The starting design was a 124-residue nanobody (VHH) modelled with all three CDRs against a helical surface of PhoU, the phosphate-specific transport system accessory protein from an Actinomycetes bacterium.

Target sequence: MRSVFQDELDNVSQSLVDLTAMVATSMQNATTSILTSDLKLAEEVIASDEKIDEIQHDSDSRVIDIIARQQPVASDLRALVTALRIGSDLERMGDLAHHVAKIARLRHPNAAIPAELVEIVHAMGDAAVRITQKTGVVIATRDTEMALEVERDDDEMDALHRKLISALIEPTWKYGIETAIDLTLLGRYYERYADHAVSVSRRVYFLVTGKFAS

Starting nanobody: QVQLQESGGGLVQAGGSLKLSCTASGLKLALFLMGWFRQIARKKREFVASIVGVFGNTNYLDSVKGRFIISRDDAKNTLYLQMNSLKPEDTAVYYCAAGYNLTYTPDPEKYDYWGQGTQVTVSS

Structure prediction before any mutation:
Amino acid sequence: MRSVFQDELDNVSQSLVDLTAMVATSMQNATTSILTSDLKLAEEVIASDEKIDEIQHDSDSRVIDIIARQQPVASDLRALVTALRIGSDLERMGDLAHHVAKIARLRHPNAAIPAELVEIVHAMGDAAVRITQKTGVVIATRDTEMALEVERDDDEMDALHRKLISALIEPTWKYGIETAIDLTLLGRYYERYADHAVSVSRRVYFLVTGKFAS
Amino acid sequence: QVQLQESGGGLVQAGGSLKLSCTASGLKLALFLMGWFRQIARKKREFVASIVGVFGNTNYLDSVKGRFIISRDDAKNTLYLQMNSLKPEDTAVYYCAAGYNLTYTPDPEKYDYWGQGTQVTVSS
Repeated sequence: MRSVFQDELDNVSQSLVDLTAMVATSMQNATTSILTSDLKLAEEVIASDEKIDEIQHDSDSRVIDIIARQQPVASDLRALVTALRIGSDLERMGDLAHHVAKIARLRHPNAAIPAELVEIVHAMGDAAVRITQKTGVVIATRDTEMALEVERDDDEMDALHRKLISALIEPTWKYGIETAIDLTLLGRYYERYADHAVSVSRRVYFLVTGKFAS
Repeated sequence: QVQLQESGGGLVQAGGSLKLSCTASGLKLALFLMGWFRQIARKKREFVASIVGVFGNTNYLDSVKGRFIISRDDAKNTLYLQMNSLKPEDTAVYYCAAGYNLTYTPDPEKYDYWGQGTQVTVSS
């Protein structure tokens, strides 16, 4: 038989999983919008930031209420503090997806991504979404092997980011400074997004094992 | 370890109904593109239905639209396929699948995890 406190902890975990799923969808749609110059989709992503913020604030409020009412100690308090930090990381990931969509909106109806870089950006988007989904599984199940996979998937993002930057600094770059600045920012948004996903997985890994995953 | 387990298949007369279930462990359905596929001997797996996203956006094979309903219970982490008005041509092995893509696709090669399948046989 489960306690009321354990049911409240399960509800917090489910809220973070729901938030993670919304963030993954936002990044998928943001990437699609910039690759296809889809203004309507870009605006939908930008508008979804309000819903992500609302869910994150509700999750934080629930955690704070549990702490105030139940006055948890030791491992229970650590789990609730970890949930607050995970919520913060997920909200920042949503913000970064929002920024990707803003580049698409800014350049519409023109393509923001030169044709020969579409494959790299598509791969970065795929990696970002996959790392977010794995992060959600880590939150839900505390699977430490999946948490280590998240770190390895970040290596893929790092490699794609280097490949993108390498193209921008080639002497044969022909798309002008404005496009180079856009792609520099875009690359940073994807890289920072993945860093926050790694941060979430490291927090869960430490919560479960008492050890840092490095 | 991700595992998908189908159940609910069987023999049914034409015009009847069946409800398939797929329970998942090692993943949460709301985080993935979830699909049902079917396979008639030696043919390629045919897309039947999919559901994706927190709000559950669905897509269907045209020939099952209006007869089959995909749904999911996030609390039980279980995917369903309600099959109504079954026809002999619906006879196949039905598979549950999960993919990291969040954009609808009928391409089975884009799905990353598969169940073992459950046989549905519709007699005339």

All structures and binding outcomes here are computer predictions, not measurements. Numbering runs sequentially along each chain rather than by an antibody scheme.

In CDR1, Lys28 lay against target Val17 and Ala140, Leu31 against Val17, Thr20, Ala21 and Gly136, and Phe32 against Val137. Val54 in CDR2 covered target Ala21 and Met22. In CDR3, Tyr100 rested on target Arg130, Gln133 and Lys134, and Leu102 on Ala24 and Val129. Binder Leu31 and Tyr100 also made backbone hydrogen bonds to target Gln133. This design was the first lead.

The first candidate, Tyr100Phe with Leu102Pro, was predicted to bind far less tightly than the start. Both residues had anchored CDR3, and the variant had no reliable placement on the target. Phenylalanine only removes a hydroxyl, whereas proline shortens the hydrophobic reach and constrains the backbone, so proline seemed the likelier cause.

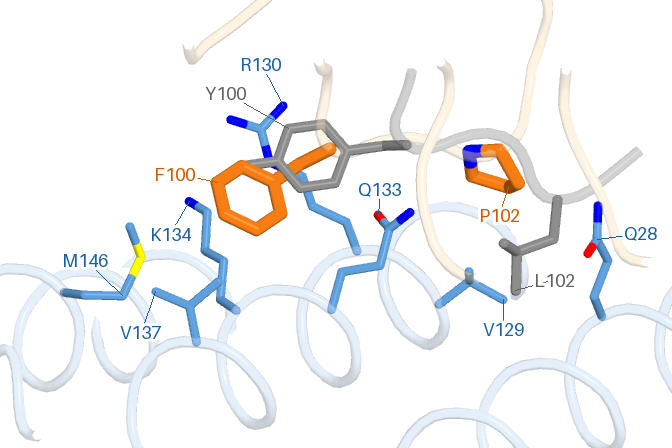
Tyr100Phe and Leu102Pro, with old side chains in gray, new ones in orange and target residues, including Val129, Arg130 and Gln133, in blue. Here and below, any dashes link polar atoms that lie close in one sampled model; some don't hold up in repeat predictions, and the text doesn't count them.

Checked in silico, Leu31Thr with Leu102Trp looked like a major downgrade. No convincing bound arrangement emerged. The two leucines had covered small target side chains, including Ala21 and Ala24. Threonine may have covered too little and tryptophan needed too much room, though their effects could not be separated.

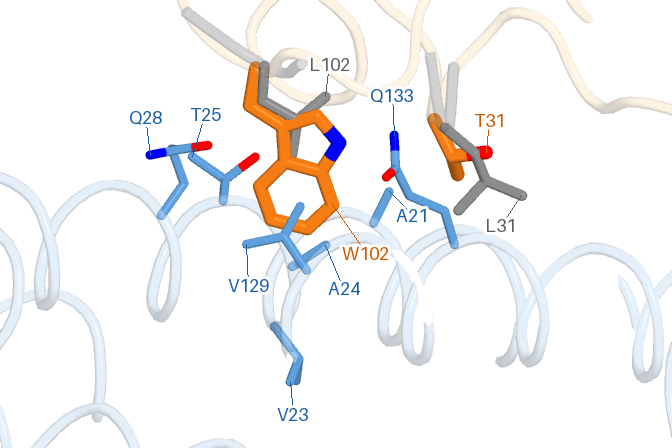
Leu31Thr and Leu102Trp overlaid on the earlier pose, near target Ala21, Ala24 and Val129.

Versus the current lead, the candidate with Phe32Ile, Val54Arg and Tyr100Asn was predicted to be a much weaker binder. It removed the aromatic rings facing target Val137 and Arg130, and put a long, charged side chain where valine had met target Ala21 and Met22. Any of these could explain why it failed to dock convincingly.

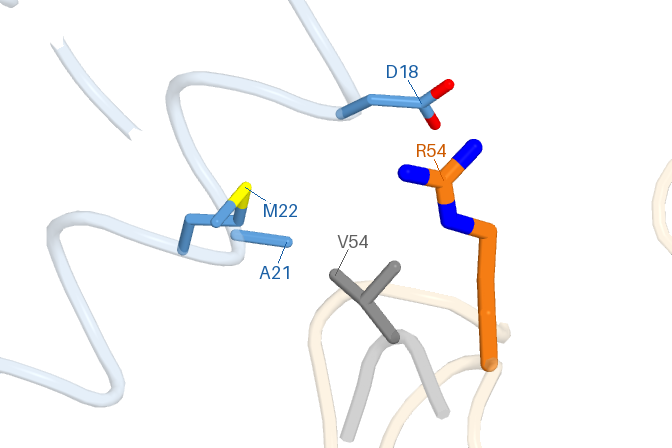
Val54Arg superimposed on the earlier pose, beside target Asp18, Ala21 and Met22.

With Ala30Ser and Asn57Arg, the nanobody ranked above the current lead in predicted binding. Position 30 in CDR1 only grazed target Ala21 before and after, and position 57 in CDR2 had no persistent contact as either residue. The contacts did not explain the gain. Both mutations were carried forward.

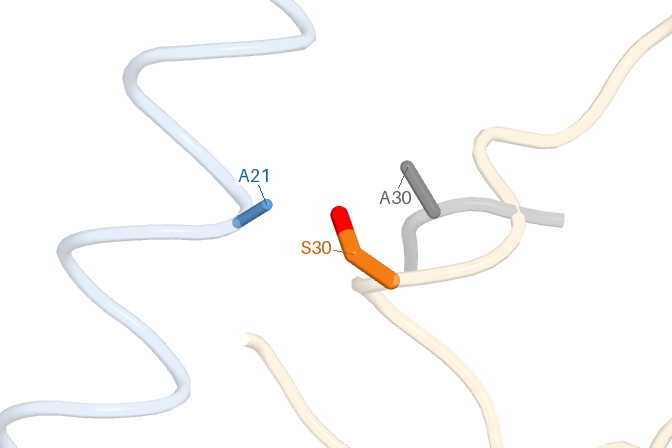
Ala30Ser next to target Ala21.

Phe32Gln with Val54Thr was flagged for a large predicted loss of affinity. In the current lead, these residues touched target Val137 and Ala21 respectively, and the variant could not be placed with confidence. Both mutations brought polar groups to nonpolar contacts, where shedding water would probably go uncompensated.

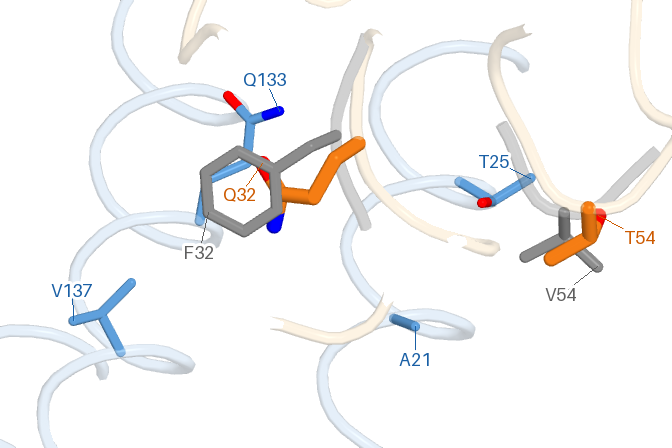
Val54Thr and Phe32Gln overlaid on the earlier pose, with target Ala21, Thr25, Gln133 and Val137.

Leu31Phe with Tyr100Phe was computed to be a severe regression from the current lead. No dependable complex remained. Binder Leu31 had fitted against target Thr20, Ala21 and Gly136, where a rigid ring might sit poorly. Tyr100Phe had now appeared in two losing candidates, but never alone.

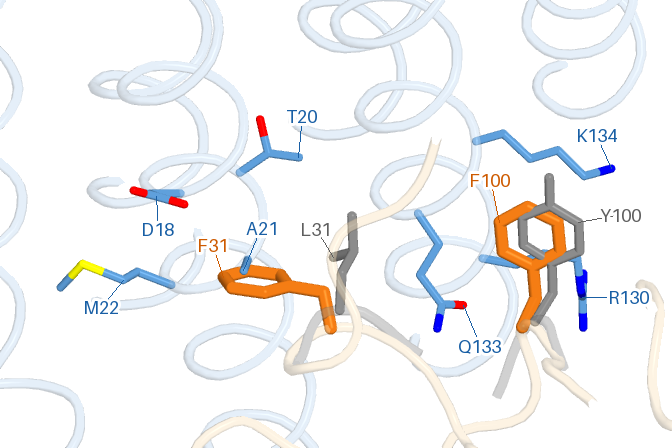
Leu31Phe and Tyr100Phe on the earlier pose, near target Thr20, Ala21, Arg130 and Gln133.

The Tyr100Arg and Thr103Gln candidate was expected to bind far less tightly than the current lead. Its position on the target was uncertain. Binder Thr103 had only brushed target Gln28, so suspicion fell on position 100, where arginine replaced a ring with a positive charge beside the target's Arg130 and Lys134.

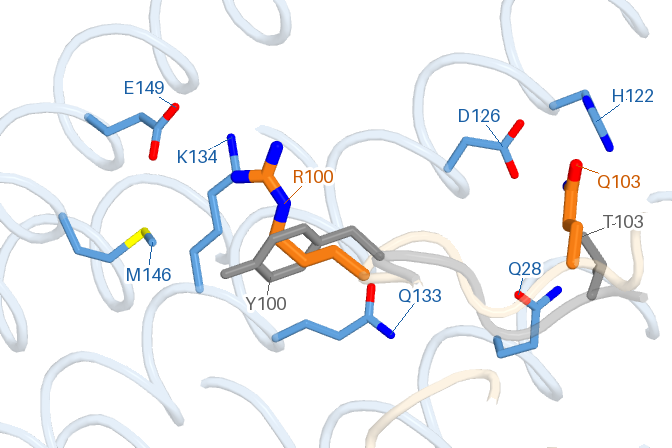
Tyr100Arg and Thr103Gln overlaid on the earlier pose, with target Gln28, Gln133 and Lys134.

In the modelling, Gly26Asn with Tyr100Gln looked like a steep downgrade. Gly26 in CDR1 had lightly touched target Val137 and Thr141, while binder Tyr100 had lain along three long target side chains. Glutamine lacks a broad nonpolar face to lay on their carbon stems, which may be why no credible pose appeared, although Gly26Asn could also have contributed.

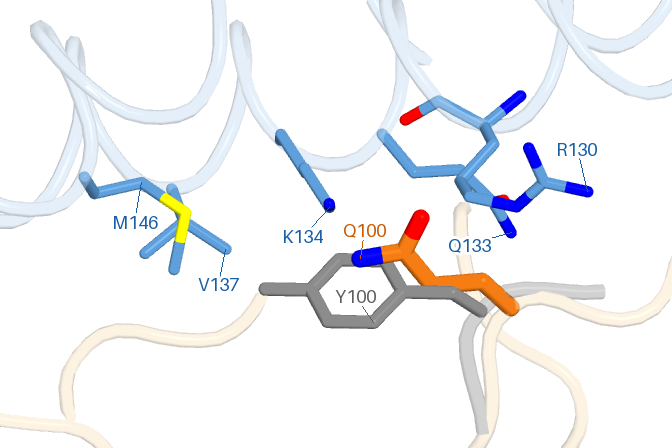
Tyr100Gln superimposed on the earlier pose, near target Arg130, Gln133 and Lys134.

Against the current lead, the combination of Leu31Phe, Tyr100Phe and Leu102Phe was predicted to be by far the weaker binder. It too lacked a reliable pose. Binder Leu102 had been nestled among target Ala24, Gln28, Val129 and Gln133. All three new residues were hydrophobic, suggesting that shape mattered as well as greasiness.

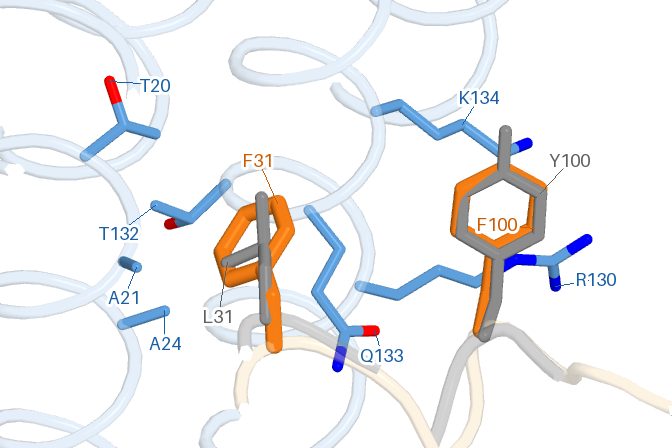
Leu31Phe and Tyr100Phe with target Thr20, Ala21, Arg130, Gln133 and Lys134.

With Tyr100Phe and Asn101Gly, predicted binding ranked above the current lead's. Phe100 kept tyrosine's contacts with target Arg130, Gln133 and Lys134, so the hydroxyl appeared dispensable. Binder Asn101 had scarcely reached target Gln133, but Gly101 made a backbone hydrogen bond to it, perhaps because glycine let the loop bend closer. This pointed to the accompanying mutations in the earlier Tyr100Phe losses. Both changes were kept.

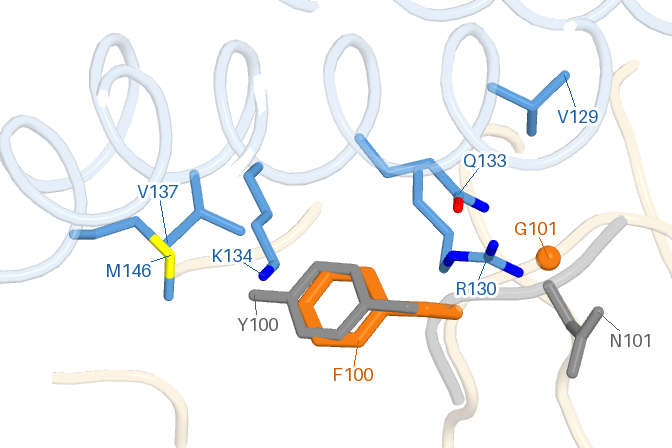
Tyr100Phe and Asn101Gly beside target Arg130, Gln133 and Lys134.

Leu31Tyr, Val54Ile and Thr103Ala together were flagged as making little difference to predicted affinity. Tyr31 kept target Ala21 and the backbone bond to Gln133, traded packing on Thr20 and Gln133 for Val17 and Asp18, and hydrogen-bonded to Asp18. Ile54 merely skimmed target Thr25, where valine had covered Ala21, Met22 and Thr25, and position 103 stayed marginal.

Elsewhere, binder Phe100 gained target Met146, while binder Lys28 lost target Val17 and binder Phe55 lost target Thr25. Gains and losses plausibly cancelled, and the current lead stayed.

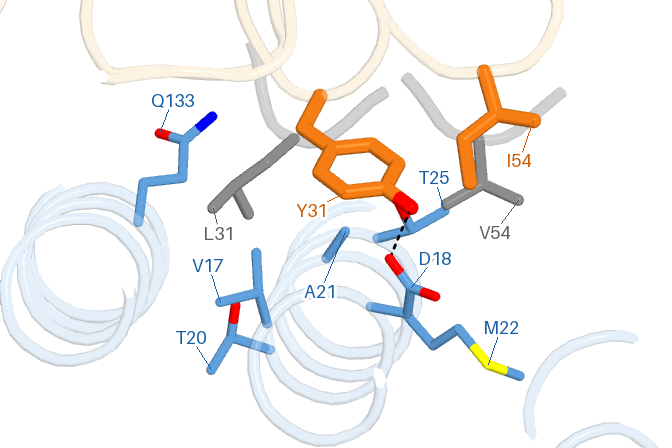
Leu31Tyr and Val54Ile near target Val17, Asp18, Ala21 and Thr25.

The candidate with Gly26Leu, Phe55Thr and Thr103Met was a computed improvement on the current lead. Two glancing contacts became real packing, with Leu26 on target Thr141 and Met103 on target Gln28. Thr55 in CDR2 gave up the ring's packing on target Thr25. Binder Leu31 and Phe100 added target Gly136 and Val137 respectively, while binder Phe32 lost target Gln133. Longer nonpolar side chains at the edges may have outweighed those losses. All three mutations went forward.

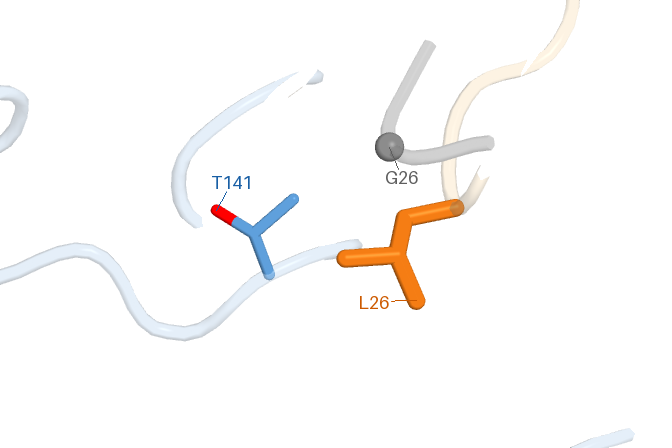
Gly26Leu beside target Thr141.

The Leu33Phe, Phe100Tyr and Met103Leu candidate was modelled as binding much less tightly than the current lead. The nanobody shifted: Phe33 lost leucine's faint contact with target Gln133, Tyr100 lacked the contact with target Val137, and Leu103 met target His122 instead of Gln28. Binder Leu102 picked up target Asp126 and binder Phe32 regained target Gln133, but binder Lys28 and Leu31 both lost packing. The new contacts apparently could not repay that loosening of CDR1, and no single mutation could be blamed.

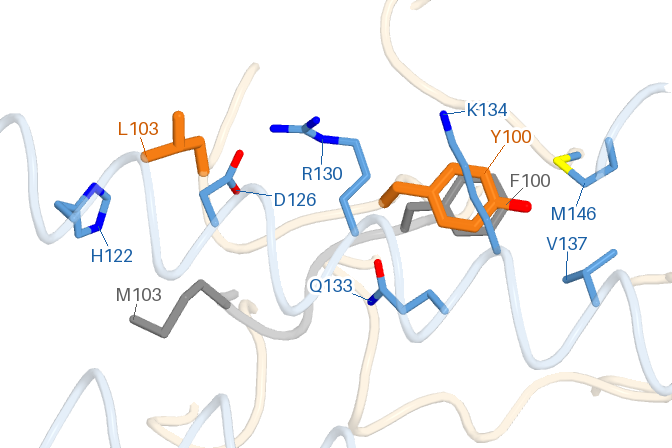
Phe100Tyr and Met103Leu with target His122, Asp126, Arg130 and Val137.

Evaluated computationally, Ser30Lys, Leu31Ser and Gly99Gln looked like a heavy downgrade. No trustworthy pose was found. Binder Ser30 and Gly99 had been peripheral, whereas Leu31 had bridged target Thr20 and Ala21 to Gln133 and Gly136. Serine was probably too small and polar for that job, though extra bulk at the other two positions might also have hurt.

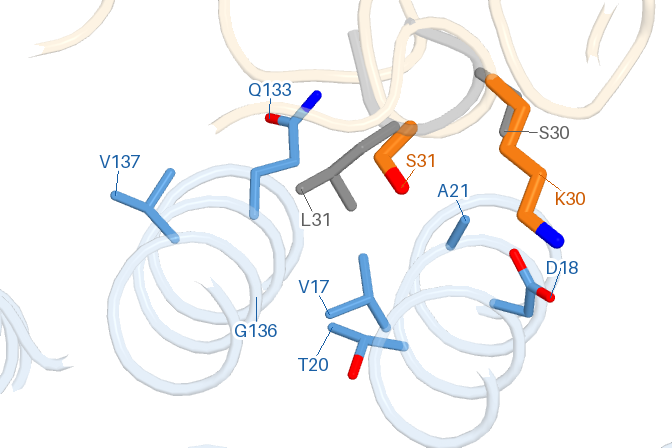
Leu31Ser and Ser30Lys overlaid on the earlier pose, near target Thr20, Ala21, Gln133 and Gly136.

Compared with the current lead, the Leu26Gly, Leu31Phe and Val54Ile candidate was expected to be much weaker. Gly26 gave up the packing on target Thr141. Phe31 kept its backbone bond but packed only against target Ala21, Ile54 moved from target Ala21 to Thr25, and binder Lys28 lost target Val17. Unlike the earlier Tyr31, phenylalanine had no hydroxyl to offer target Asp18, which may partly explain their different results.

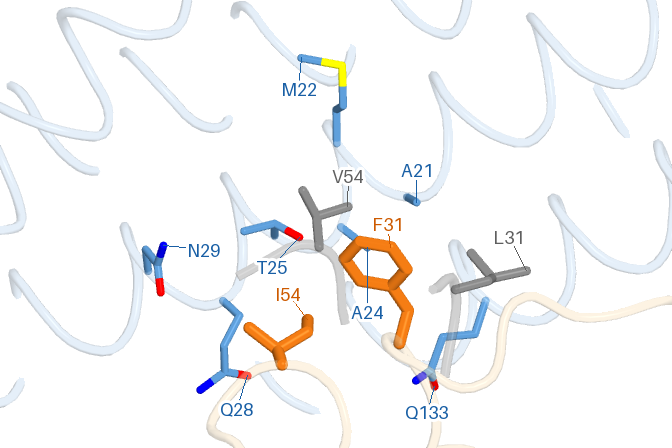
Leu31Phe and Val54Ile beside target Ala21, Thr25 and Gln133.

With Val54Ser and Gly101Leu, the nanobody ranked far below the current lead in predicted binding. Ser54 left target Ala21 and only grazed Thr25 and Gln28, while Leu101 retained the backbone bond to target Gln133. The lost nonpolar contact was the more visible explanation, but leucine may also have strained a loop that suited glycine.

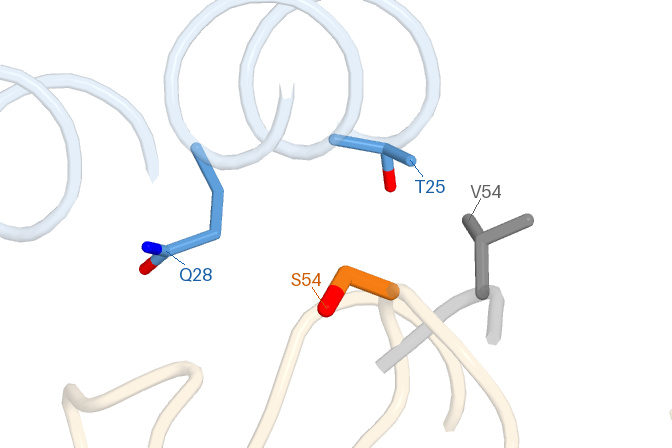
Val54Ser near target Thr25 and Gln28, with the old binder laid onto the new pose.

The best design overall carried Gly26Leu, Ala30Ser, Phe55Thr, Asn57Arg, Tyr100Phe, Asn101Gly and Thr103Met. It ranked far above the start in predicted binding, with a confidently modelled interface.

Final sequence: QVQLQESGGGLVQAGGSLKLSCTASLLKLSLFLMGWFRQIARKKREFVASIVGVTGRTNYLDSVKGRFIISRDDAKNTLYLQMNSLKPEDTAVYYCAAGFGLMYTPDPEKYDYWGQGTQVTVSS

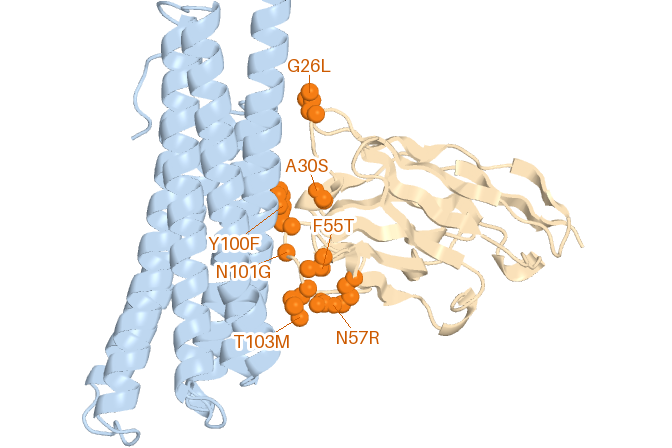
The whole final complex, with the target in pale blue, the binder in pale orange and side chains that differ from the start as orange spheres.

For this target, the predictions favored well-fitted nonpolar side chains around backbone hydrogen bonds from binder Leu31 and Gly101 to target Gln133. The binder's core was leucine at 31 spanning the helices, a phenyl ring at 100 along target Arg130 to Val137, and leucine at 102 by target Ala24 and Val129. Phe32 on target Val137 and a compact Val54 on target Ala21 supported it. At the edges, the favored design had Leu26 on target Thr141, Met103 on target Gln28, and Lys28 in a salt bridge with target Asp18.

The predictions disfavored candidates with small polar residues or phenylalanine at binder position 31, polar or charged replacements for the nonpolar groups at 32, 54 or 100, and proline or aromatics at 102. Tyrosine at 31 was tolerated in one combination. Since every candidate changed several residues, these preferences remained inferences from combinations.